# Fitting a nanobody to a helix and loop of a Pasteurellaceae enzyme

An isoleucine partway along a surface helix formed the hub of this site, offering a hydrocarbon side chain between a glutamate and a lysine. The target was a putative 2-succinyl-6-hydroxy-2,4-cyclohexadiene-1-carboxylate synthase from Pasteurellaceae, possibly one domain of it, and the binder was a 124-residue nanobody. Every structure here was a computed model, and every binding outcome a prediction drawn from such models rather than a measurement.

Target sequence: MDEQITLCFLHGLLGSGEDWQEVIQYIQKNAPLIKCITLDLPFHGDEKKTCVKDFAETEIFIQKEIERKIGNESYWLIGYSLGGRIALDFVLQKNVNKNLQGLILEGANFGLSSEEERKARWANDVKWANRFATEALSNVLADWYQQKVFSHLNDKQRQALITKRAGNSGTGIAQMLKATSLAKQEYFLSPSWIIKWEIFRKQHHVVYICGERDEKFKKLAKNIQIPMRVIPNAGHNSHQENPEAFAQSLLDYVKSCYEV

Starting nanobody: QVQLVESGGGLVQAGGSLKVSCAASGRSVSDYIMAWFRQAPGKEREFVSGILFSGRTIYADSVKGRFTISRDNTKNTVSLQMDSLKPEDTAVYYCAAFGPSDDPDDAGIVTAYWGQGTQVTVSS

Structure prediction before any mutation:
């Protein structure tokens, strides 16, 4: 194989490219010819001053960052949670070209199937956004990590996350919650989108990664019939909760796609 | 390039049945996701039914339980059996083939190929 393998990582809400550090360290040690690139999303990390209003502006930003950091080379897109939803939207809106080799989704949602669900989600996201914009960040984070998707965490783990995420801009996070709300995401399993998704899967390598304890998203992956890899001893944020297992599973999958 | 020709349209009374067919040439129907769309006067073209690469079928909610899509790779055809027809099913029915572009420089671009359509009219 003479082709350069480049992995481009998109973090979740409240995160940054640094969230991938332990995964990348494993890859550098075990597969040093693989290039790893991280992107900070708008309002996050080194992009705290980068503003977007919706998915369309986010897609433009991601395209520019891929071009700047990767150029015209082939790449894989790996997205966690919010980053996975952005990656999914990006590849299906025809923002990708022949350079994209594969898509790896960690705990990403394919959208909401009914207007009722979208209205309820929007109301909930606006409530969180108002809290992030106006309240002390540590207090908002304490409640944020009590949500059902984090129910597998103990109090020590939640406190560590609160401390780790304290450097975020509350007003920036509020804007990102609204700009890329699940309520505003297309339902990619609808009749109008499922055709595009099925063709994308035919043309590209696709895998879903879930933590062993992430029952909601394991069920989602099974329901949409996407190939799935399970990370032991991990919940929703499997790349942080068991980074070595995540990295090994990622490497094994990527390498298997280049085997004759 | 795949070419698609629909047939089997016509006039039918409400509650009746009709089968429309799509003959493909140039390429195999198995190279594509095959679908039926319809367009009523003054309305936008809307999805009716599709058959995915796996053979899995999908249906718009308005036709679920009444319409059945099928594919015959030997005859290179796709068919839509329409039962319990209603006046609101009146439309031009179009066969569509969705697949990757033939141009390798356009990888990831979904290309749609359309037939000329066949009229289905359901009288009350």
């Amino acid at each position: 194989m003479d082709e350069q393998i480049t992995l481009c990582f998109l973090h979740g809400l409240l995160g940054s490219g640094e969230d991938w550090q332990e995964v990348i360290q494993y890859i550098q040690k075990n597969a040093p010819l693989i290039k790893c690139i991280t992107l900070d999303l708008p309002f996050h990390g080194d992009e705290k001053k980068t503003c977007v209003k919706d998915f369309a502006e986010t897609e433009i930003f991601i395209q520019k960052e891929i071009e700047r950091k990767i150029g015209n080379e082939s790449y894989w897109l790996i997205g966690y949670s919010l980053g996975g939803r952005i990656a999914l939207d990006f590849v299906l809106q025809k923002n990708v070209n022949k350079n994209l080799q594969g898509l790896i989704l960690e705990g990403a949602n394919f959208g909401l199937s009914s207007e009722e669900e979208r209205k309820a989600r929007w109301a909930n996201d606006v409530k969180w956004a108002n809290r992030f914009a106006t309240e002390a960040l540590s207090n908002v984070l304490a409640d944020w990590y009590q949500q059902k998707v984090f129910s597998h965490l103990n109090d020590k783990q939640r406190q560590a996350l609160i401390t780790k995420r304290a450097g975020n801009s509350g007003t920036g996070i509020a804007q990102m919650l609204k700009a890329t709300s699940l309520a505003k995401q297309e339902y990619f399993l609808s009749p109008s989108w499922i055709i595009k998704w099925e063709i994308f899967r035919k043309q590209h390598h696709v895998v879903y990664i879930c933590g062993e304890r992430d029952e909601k998203f394991k069920k989602l992956a099974k329901n949409i019939q996407i190939p799935m890899r399970v990370i032991p001893n991990a919940g929703h944020n499997s790349h942080q909760e068991n980074p070595e297992a995540f990295a090994q599973s990622l490497l094994d999958y990527v390498k298997s796609c280049y085997e004759v | 390039q795949v070419q698609l020709v629909e047939s089997g349209g016509g006039l039918v009374q409400a509650g009746g049945s009709l089968k429309v067919s799509c003959a493909a040439s140039g390429r195999s129907v198995s190279d594509y996701i095959m679908a039926w769309f319809r367009q009523a006067p003054g309305k936008e073209r809307e999805f009716v039914s599709g058959i995915l690469f796996s053979g899995r079928t999908i249906y718009a909610d308005s036709v679920k339980g009444r319409f059945t899509i099928s594919r015959d790779n030997t005859k290179n055809t796709v068919s839509l059996q329409m039962d319990s027809l209603k006046p609101e099913d009146t439309a031009v029915y179009y066969c569509a083939a969705f697949g990757p572009s033939d141009d390798p420089d356009d990888a990831g671009i979904v290309t749609a190929y359309w037939g000329q359509g066949t009229q289905v009219t359901v009288s009350s």

Numbering runs sequentially along each chain and follows no antibody scheme. At the start, the binder's Ile33 (CDR1) lay against target Ile195, Glu198 and Ile199. In CDR2, Leu52 met target Glu198, and Phe53 met target Ile199 and Lys202. In CDR3, Phe98, Pro100 and Val110 rested on target Ile195, Gln203 and Ile199, respectively. Framework Phe47 covered target Pro191.

All substitutions were in the binder, and each mutant was built on and compared with the best design so far, called the baseline.

## 1. Gly108→Ala

The predicted effect was positive, and Ala108 entered the baseline. Gly108 in CDR3 had grazed target Gln203 and His204, whereas alanine grazed Val96 and His204. Such faint contacts hardly explain the gain. A methyl group restricts backbone freedom, so it may have steadied the loop.

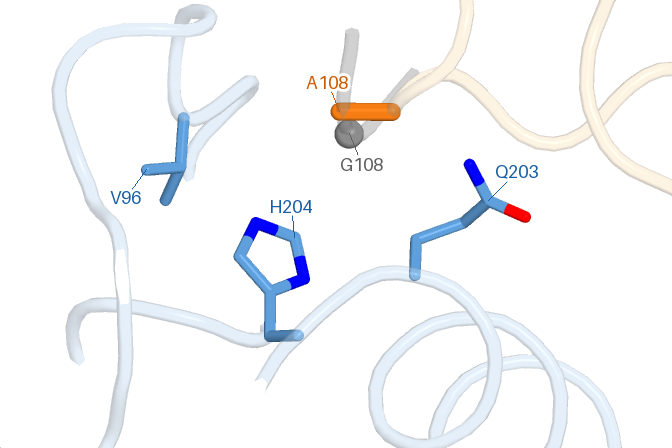
Gly108→Ala beside target Val96, Gln203 and His204, with the old side chain gray, the new one orange and target residues blue. Here and below, any dashes link polar atoms that lie close in one sampled model; only those that persist from model to model count as bonds in the text.

## 2. Ile33→Met + Pro100→Tyr

This mutant underperformed badly in silico and was dropped. Binder Ile33 had packed against target Ile195 and Glu198, and Pro100 against Ile199 and Gln203. Afterward, the complex could not be modeled with confidence. Methionine is longer and more flexible than isoleucine, and tyrosine much bulkier than proline, so either could have spoiled the fit to the helix.

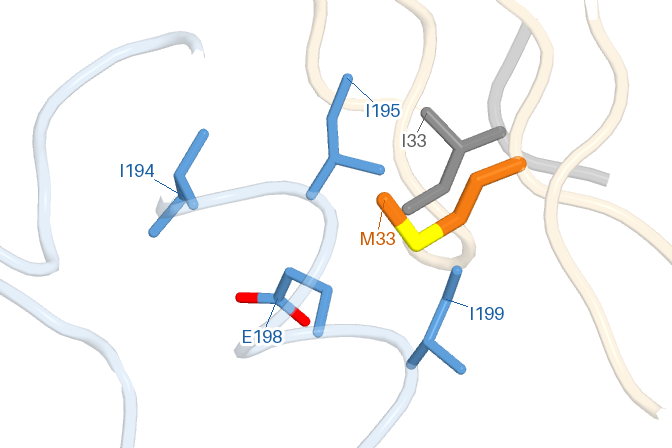
Ile33→Met with target Ile194, Ile195, Glu198 and Ile199.

## 3. Ile58→Phe + Phe98→Gln + Pro100→Tyr

Predicted binding was greatly reduced, leaving the baseline as it was. Binder Ile58 in CDR2 had only brushed target Ile194, but Phe98 had covered Ile195, and Pro100 had lain on Ile199 and Gln203. No reliable pose emerged. A polar glutamine plausibly made a poor cover for an isoleucine, although Tyr100, shared with the previous mutant, was also a suspect.

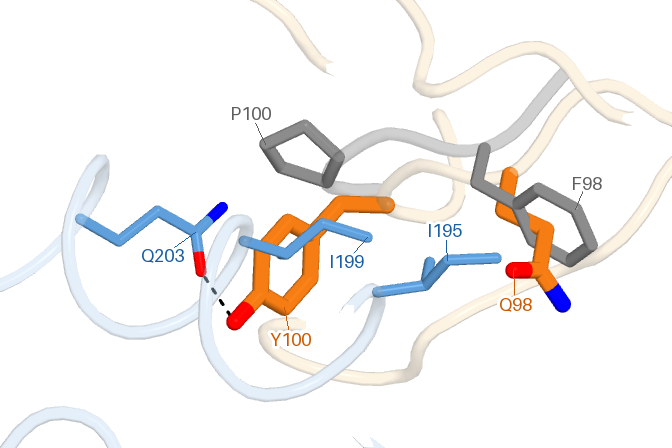
Pro100→Tyr and Phe98→Gln with target Ile195, Ile199 and Gln203.

## 4. Gly99→Thr + Ile109→Gly

The pair outperformed the baseline in silico, and both were kept. Binder Thr99 skimmed target Ile199, as glycine had. Ile109 had lacked a steady partner, while Gly109 lightly touched target Asn97, Ile199 and Gln203. The pose shifted, with binder Ile58 gaining packing on target Ile194 and Phe53 losing it on Glu198. Removing a bulky side chain may have let CDR3 settle differently, but neither substitution was tested alone.

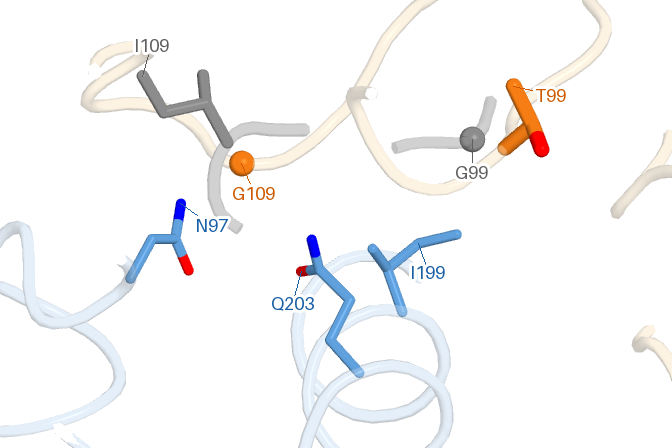
Ile109→Gly and Gly99→Thr with target Asn97, Ile199 and Gln203.

## 5. Phe53→Ile + Phe98→Arg

The predicted effect was strongly negative, and neither substitution was retained. Binder Phe53 had lain against target Ile199 and Lys202, and Phe98 against Ile195. Without these rings, the binder found no convincing placement. Aromatic faces suit both isoleucine and the hydrocarbon stem of lysine. Arginine, like glutamine earlier, put a polar group where Ile195 probably needed nonpolar cover.

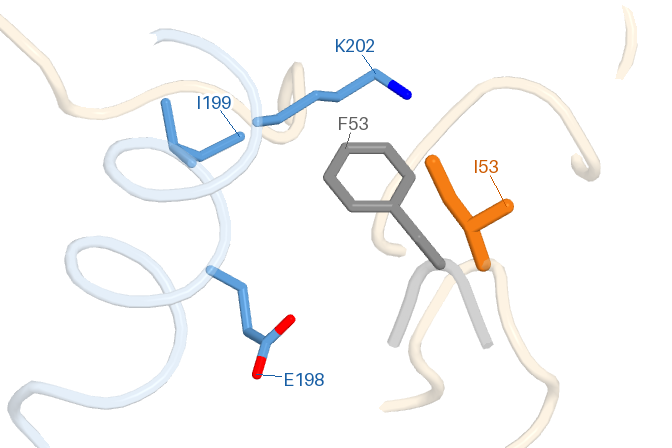
Phe53→Ile with target Glu198, Ile199 and Lys202, the mutant overlaid on the earlier design's pose.

## 6. Ile33→Val + Pro104→Leu

Predicted binding was reduced, so the baseline stood. Binder Ile33 had spanned target Ile195 and Ile199, but valine, one carbon smaller, reached only Ile195. In CDR3, Pro104 had grazed target Asn95, Asn97 and Lys98, whereas leucine packed on Lys98 and made a backbone hydrogen bond to Asn95. The lost helix contact may have outweighed these additions, a reminder that a new hydrogen bond does not guarantee a better design.

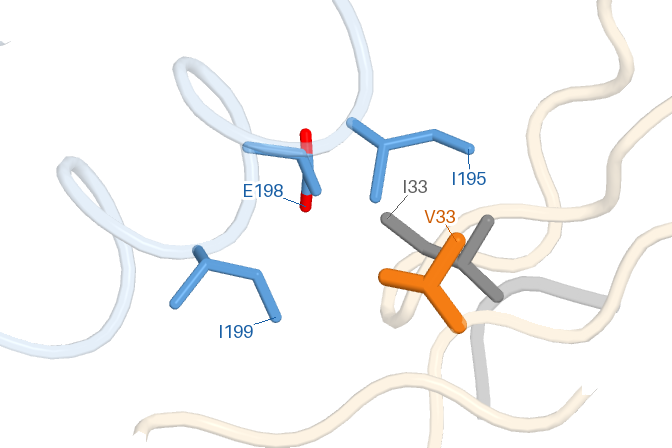
Ile33→Val with target Ile195, Glu198 and Ile199.

## 7. Thr99→Pro + Pro100→Glu

In silico, this mutant underperformed by a wide margin and was discarded. Binder Thr99 had been at the edge of target Ile199, while Pro100 had packed on Ile199, Lys202 and Gln203. The new pose was too uncertain to interpret. Moving the proline could have bent CDR3 unfavorably, or a carboxylate may have been costly beside Ile199, despite the nearby lysine.

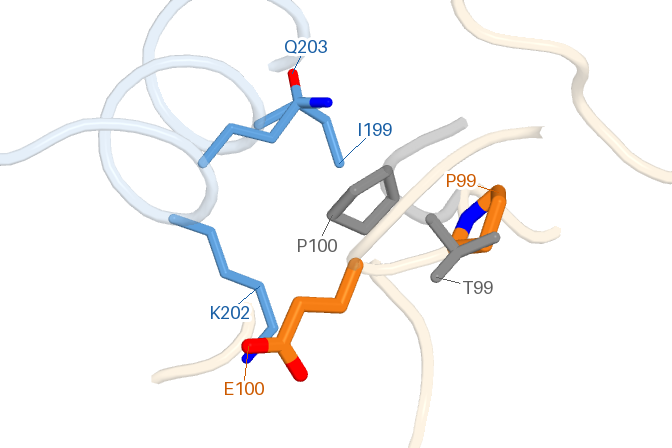
Pro100→Glu and Thr99→Pro with target Ile199, Lys202 and Gln203, the mutant overlaid on the earlier design's pose.

## 8. Pro100→His + Pro104→Lys

Predicted binding was improved, and both substitutions joined the baseline. Binder His100 kept only target Gln203 of the proline's partners, but its compact polar ring suited that amide. Lys104 replaced faint touches on target Asn95, Asn97 and Lys98 with a backbone-to-backbone hydrogen bond to Lys98. Losing proline frees a backbone NH and relaxes the chain, which may have helped. Leu104 had also lacked that ring, however, so it was at most part of the explanation.

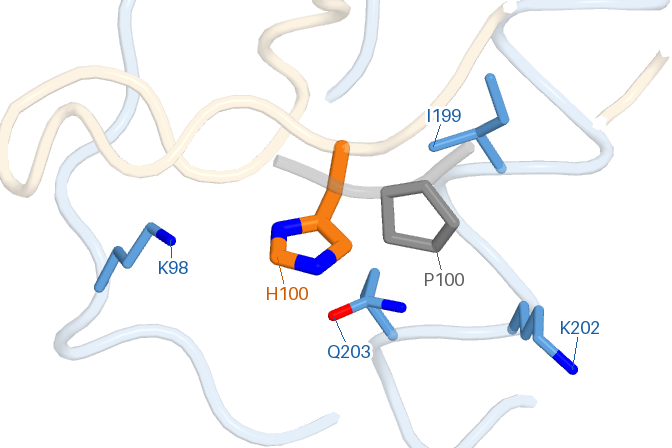
Pro100→His with target Lys98, Ile199, Lys202 and Gln203.

## 9. Asp103→Gly

Predicted binding was essentially unchanged, and Asp103 stayed. This CDR3 aspartate had only brushed target Lys98. Glycine made no steady contact, while binder Ala107 gained packing on target Val96. The opposite charges of aspartate and lysine apparently contributed little here.

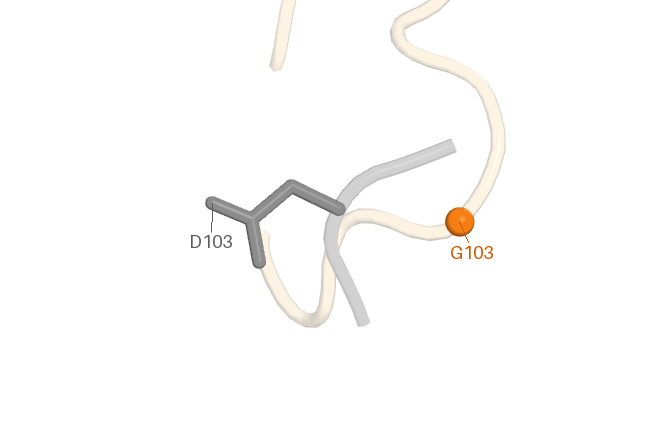
Asp103→Gly, with the old binder overlaid on the new pose and no target residue close enough to draw.

## 10. Arg56→Thr + Ser101→Met + Asp105→Asn

The predicted effect was large and negative, and all three were dropped. In CDR2, Thr56 lost arginine's faint touch on target Gln225. In CDR3, Ser101 had made a backbone hydrogen bond to target Lys98, whereas methionine merely grazed Gln203. Asn105 traded light contact with target Asn95, Val96 and Asn97 for light contact with Lys98. The lost hydrogen bond was the likeliest cause, perhaps because a long side chain displaced the loop.

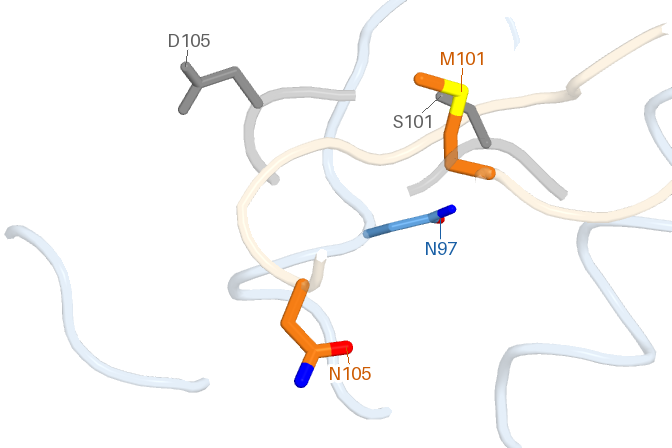
Ser101→Met and Asp105→Asn with target Asn97.

## 11. Leu52→Tyr + His100→Arg + Ser101→Gly

This combination underperformed severely in silico and was set aside. Binder Leu52 had packed on target Glu198, His100 had packed on Gln203, and Ser101 had bonded to Lys98. No trustworthy pose remained. Tyrosine may have crowded the helix, arginine may have been repelled by the target's lysines, and glycine may have loosened CDR3. These possibilities could not be separated.

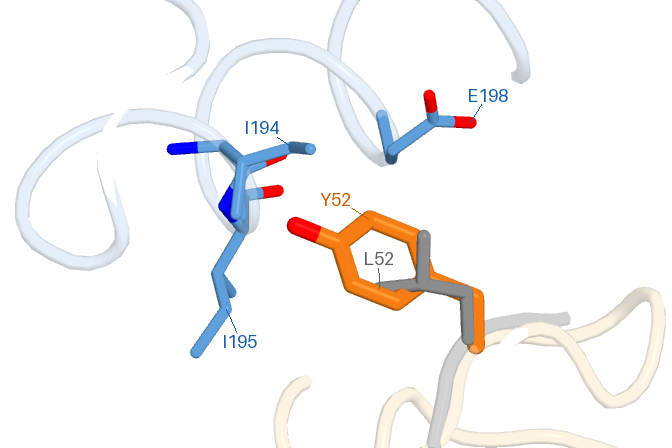
Leu52→Tyr with target Ile194, Ile195 and Glu198, the mutant overlaid on the earlier design's pose.

## 12. Asp106→Tyr

The predicted effect was about neutral, so the baseline kept its aspartate. Both side chains at this CDR3 position packed against target Asn95, and binder Ala107 again picked up packing on target Val96. The position evidently had room for a ring, but extra bulk beside a polar asparagine brought no clear benefit.

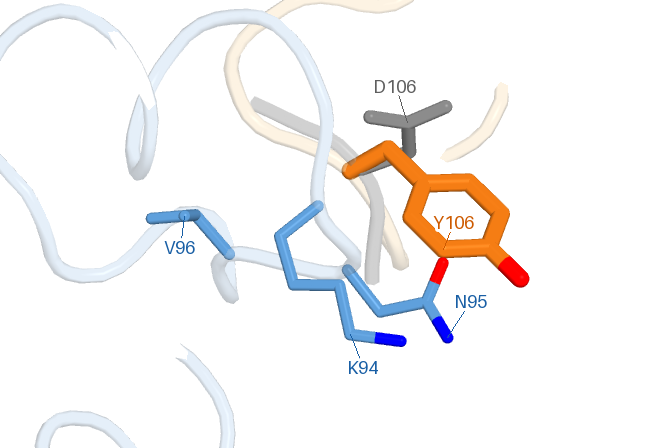
Asp106→Tyr with target Lys94, Asn95 and Val96.

## 13. His100→Pro + Ala107→Pro

Predicted binding was reduced, and neither proline was adopted. Binder Pro100 regained packing on target Ile199 alongside Gln203. Ala107 had packed on target Lys98 and shared a backbone-to-backbone hydrogen bond with Val96. Pro107 packed on Val96 and Asn97 without that bond. Proline has no backbone NH to donate, which could explain the loss, though removing His100 may also have mattered.

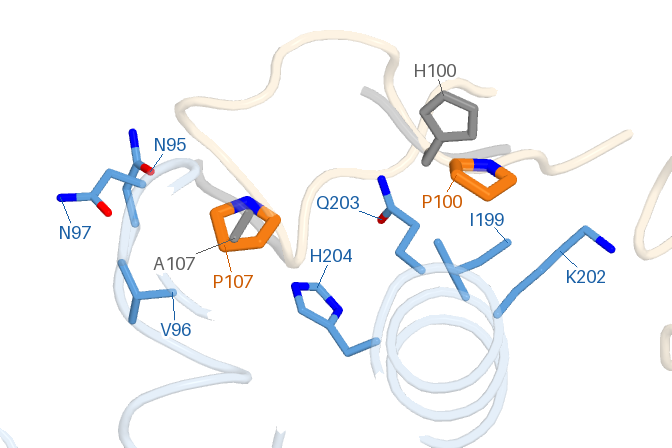
Ala107→Pro and His100→Pro with target Asn95, Val96, Asn97, Ile199, Lys202, Gln203 and His204.

## 14. Val29→Ile + Arg56→Met + Asp106→Asn

The mutant outperformed the baseline in silico and replaced it. Binder position 29 in CDR1 had no steady target contact with either residue, and Met56 grazed target Gln225 as arginine had. The visible change was at binder position 106, where packing on target Asn95 became a hydrogen bond. An amide can both donate and accept, making Asn106 a plausible but unproven source of the gain.

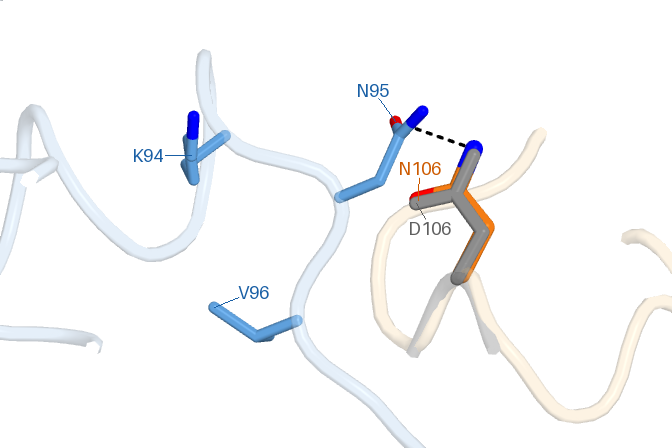
Asp106→Asn with target Lys94, Asn95 and Val96.

## 15. Leu52→Ile + Asp105→Phe

Predicted binding was effectively unchanged, and the baseline was retained. Binder Leu52 had packed on target Ile194 and Glu198, while isoleucine kept only Glu198. Phe105 skimmed target Asn95, Val96 and Asn97 just as aspartate had, and binder Ala107 gained packing on target Lys98. Position 52 seemed to accept a similarly sized aliphatic group, and position 105 seemed too peripheral for a ring to help.

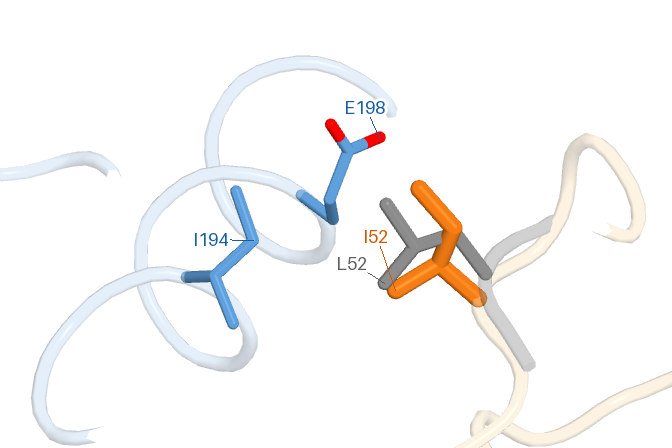
Leu52→Ile with target Ile194 and Glu198.

## 16. Lys104→His + Ala108→Leu

The predicted effect was negative, and both were rejected. Binder His104 packed on target Lys98 but lost the backbone-to-backbone bond. Ala108, which by now packed on target Leu92, gave way to a leucine that instead made a backbone hydrogen bond to Lys196. Binder Ile58 also lost its packing on target Ile194. A spot that suited a methyl group may have been too tight for leucine, though His104 could share the blame.

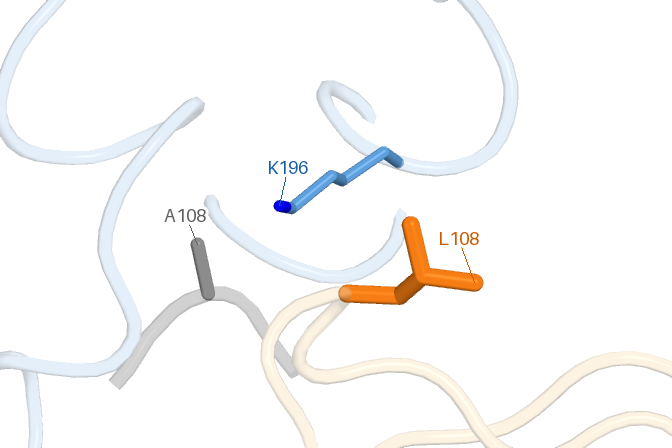
Ala108→Leu with target Lys196, the old binder overlaid on the new pose.

## What the predictions favor at this site

The best design was mutant 14, carrying Val29→Ile + Arg56→Met + Gly99→Thr + Pro100→His + Pro104→Lys + Asp106→Asn + Gly108→Ala + Ile109→Gly. Its predicted binding was greatly improved over the start, and its interface was modeled with confidence.

Final nanobody: QVQLVESGGGLVQAGGSLKVSCAASGRSISDYIMAWFRQAPGKEREFVSGILFSGMTIYADSVKGRFTISRDNTKNTVSLQMDSLKPEDTAVYYCAAFTHSDDKDNAAGVTAYWGQGTQVTVSS

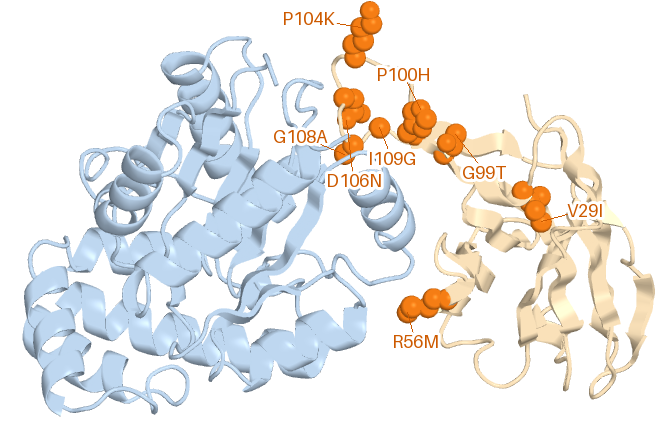
The whole final complex, with the target pale blue, the binder pale orange and side chains that differ from the start as orange spheres.

On the target helix, the predictions favored nonpolar cover. Binder Ile33 spanned target Ile195, Glu198 and Ile199, helped by aromatic Phe98 on Ile195 and Phe53 on Glu198, Ile199 and Lys202. Binder Leu52 and Ile58 covered target Ile194, Val110 lay on Lys196 and Ile199, and Phe47 stayed on Pro191. At the helix end, the compact polar ring of binder His100 hydrogen-bonded to target Gln203.

Along the target loop, they favored hydrogen bonds, many through the backbone. Binder Ser101 and Lys104 bonded to target Lys98, Ala107 to Val96, and Asn106 to Asn95. Small residues suited the stretch that followed, with binder Ala108 against target Leu92 and glycine next to it. Binder positions 103 and 105 appeared tolerant.

The predictions argued against resizing binder Ile33, replacing Phe53 or Phe98, putting tyrosine at 52, placing tyrosine or a charged residue at 100, disturbing Ser101, introducing proline at 99 or 107, and enlarging Ala108. Each of these came with other substitutions, so the warnings remain inferences. Overall, the models favored a binder that kept close hydrophobic packing on the helix while its CDR3 hydrogen-bonded along the neighboring loop.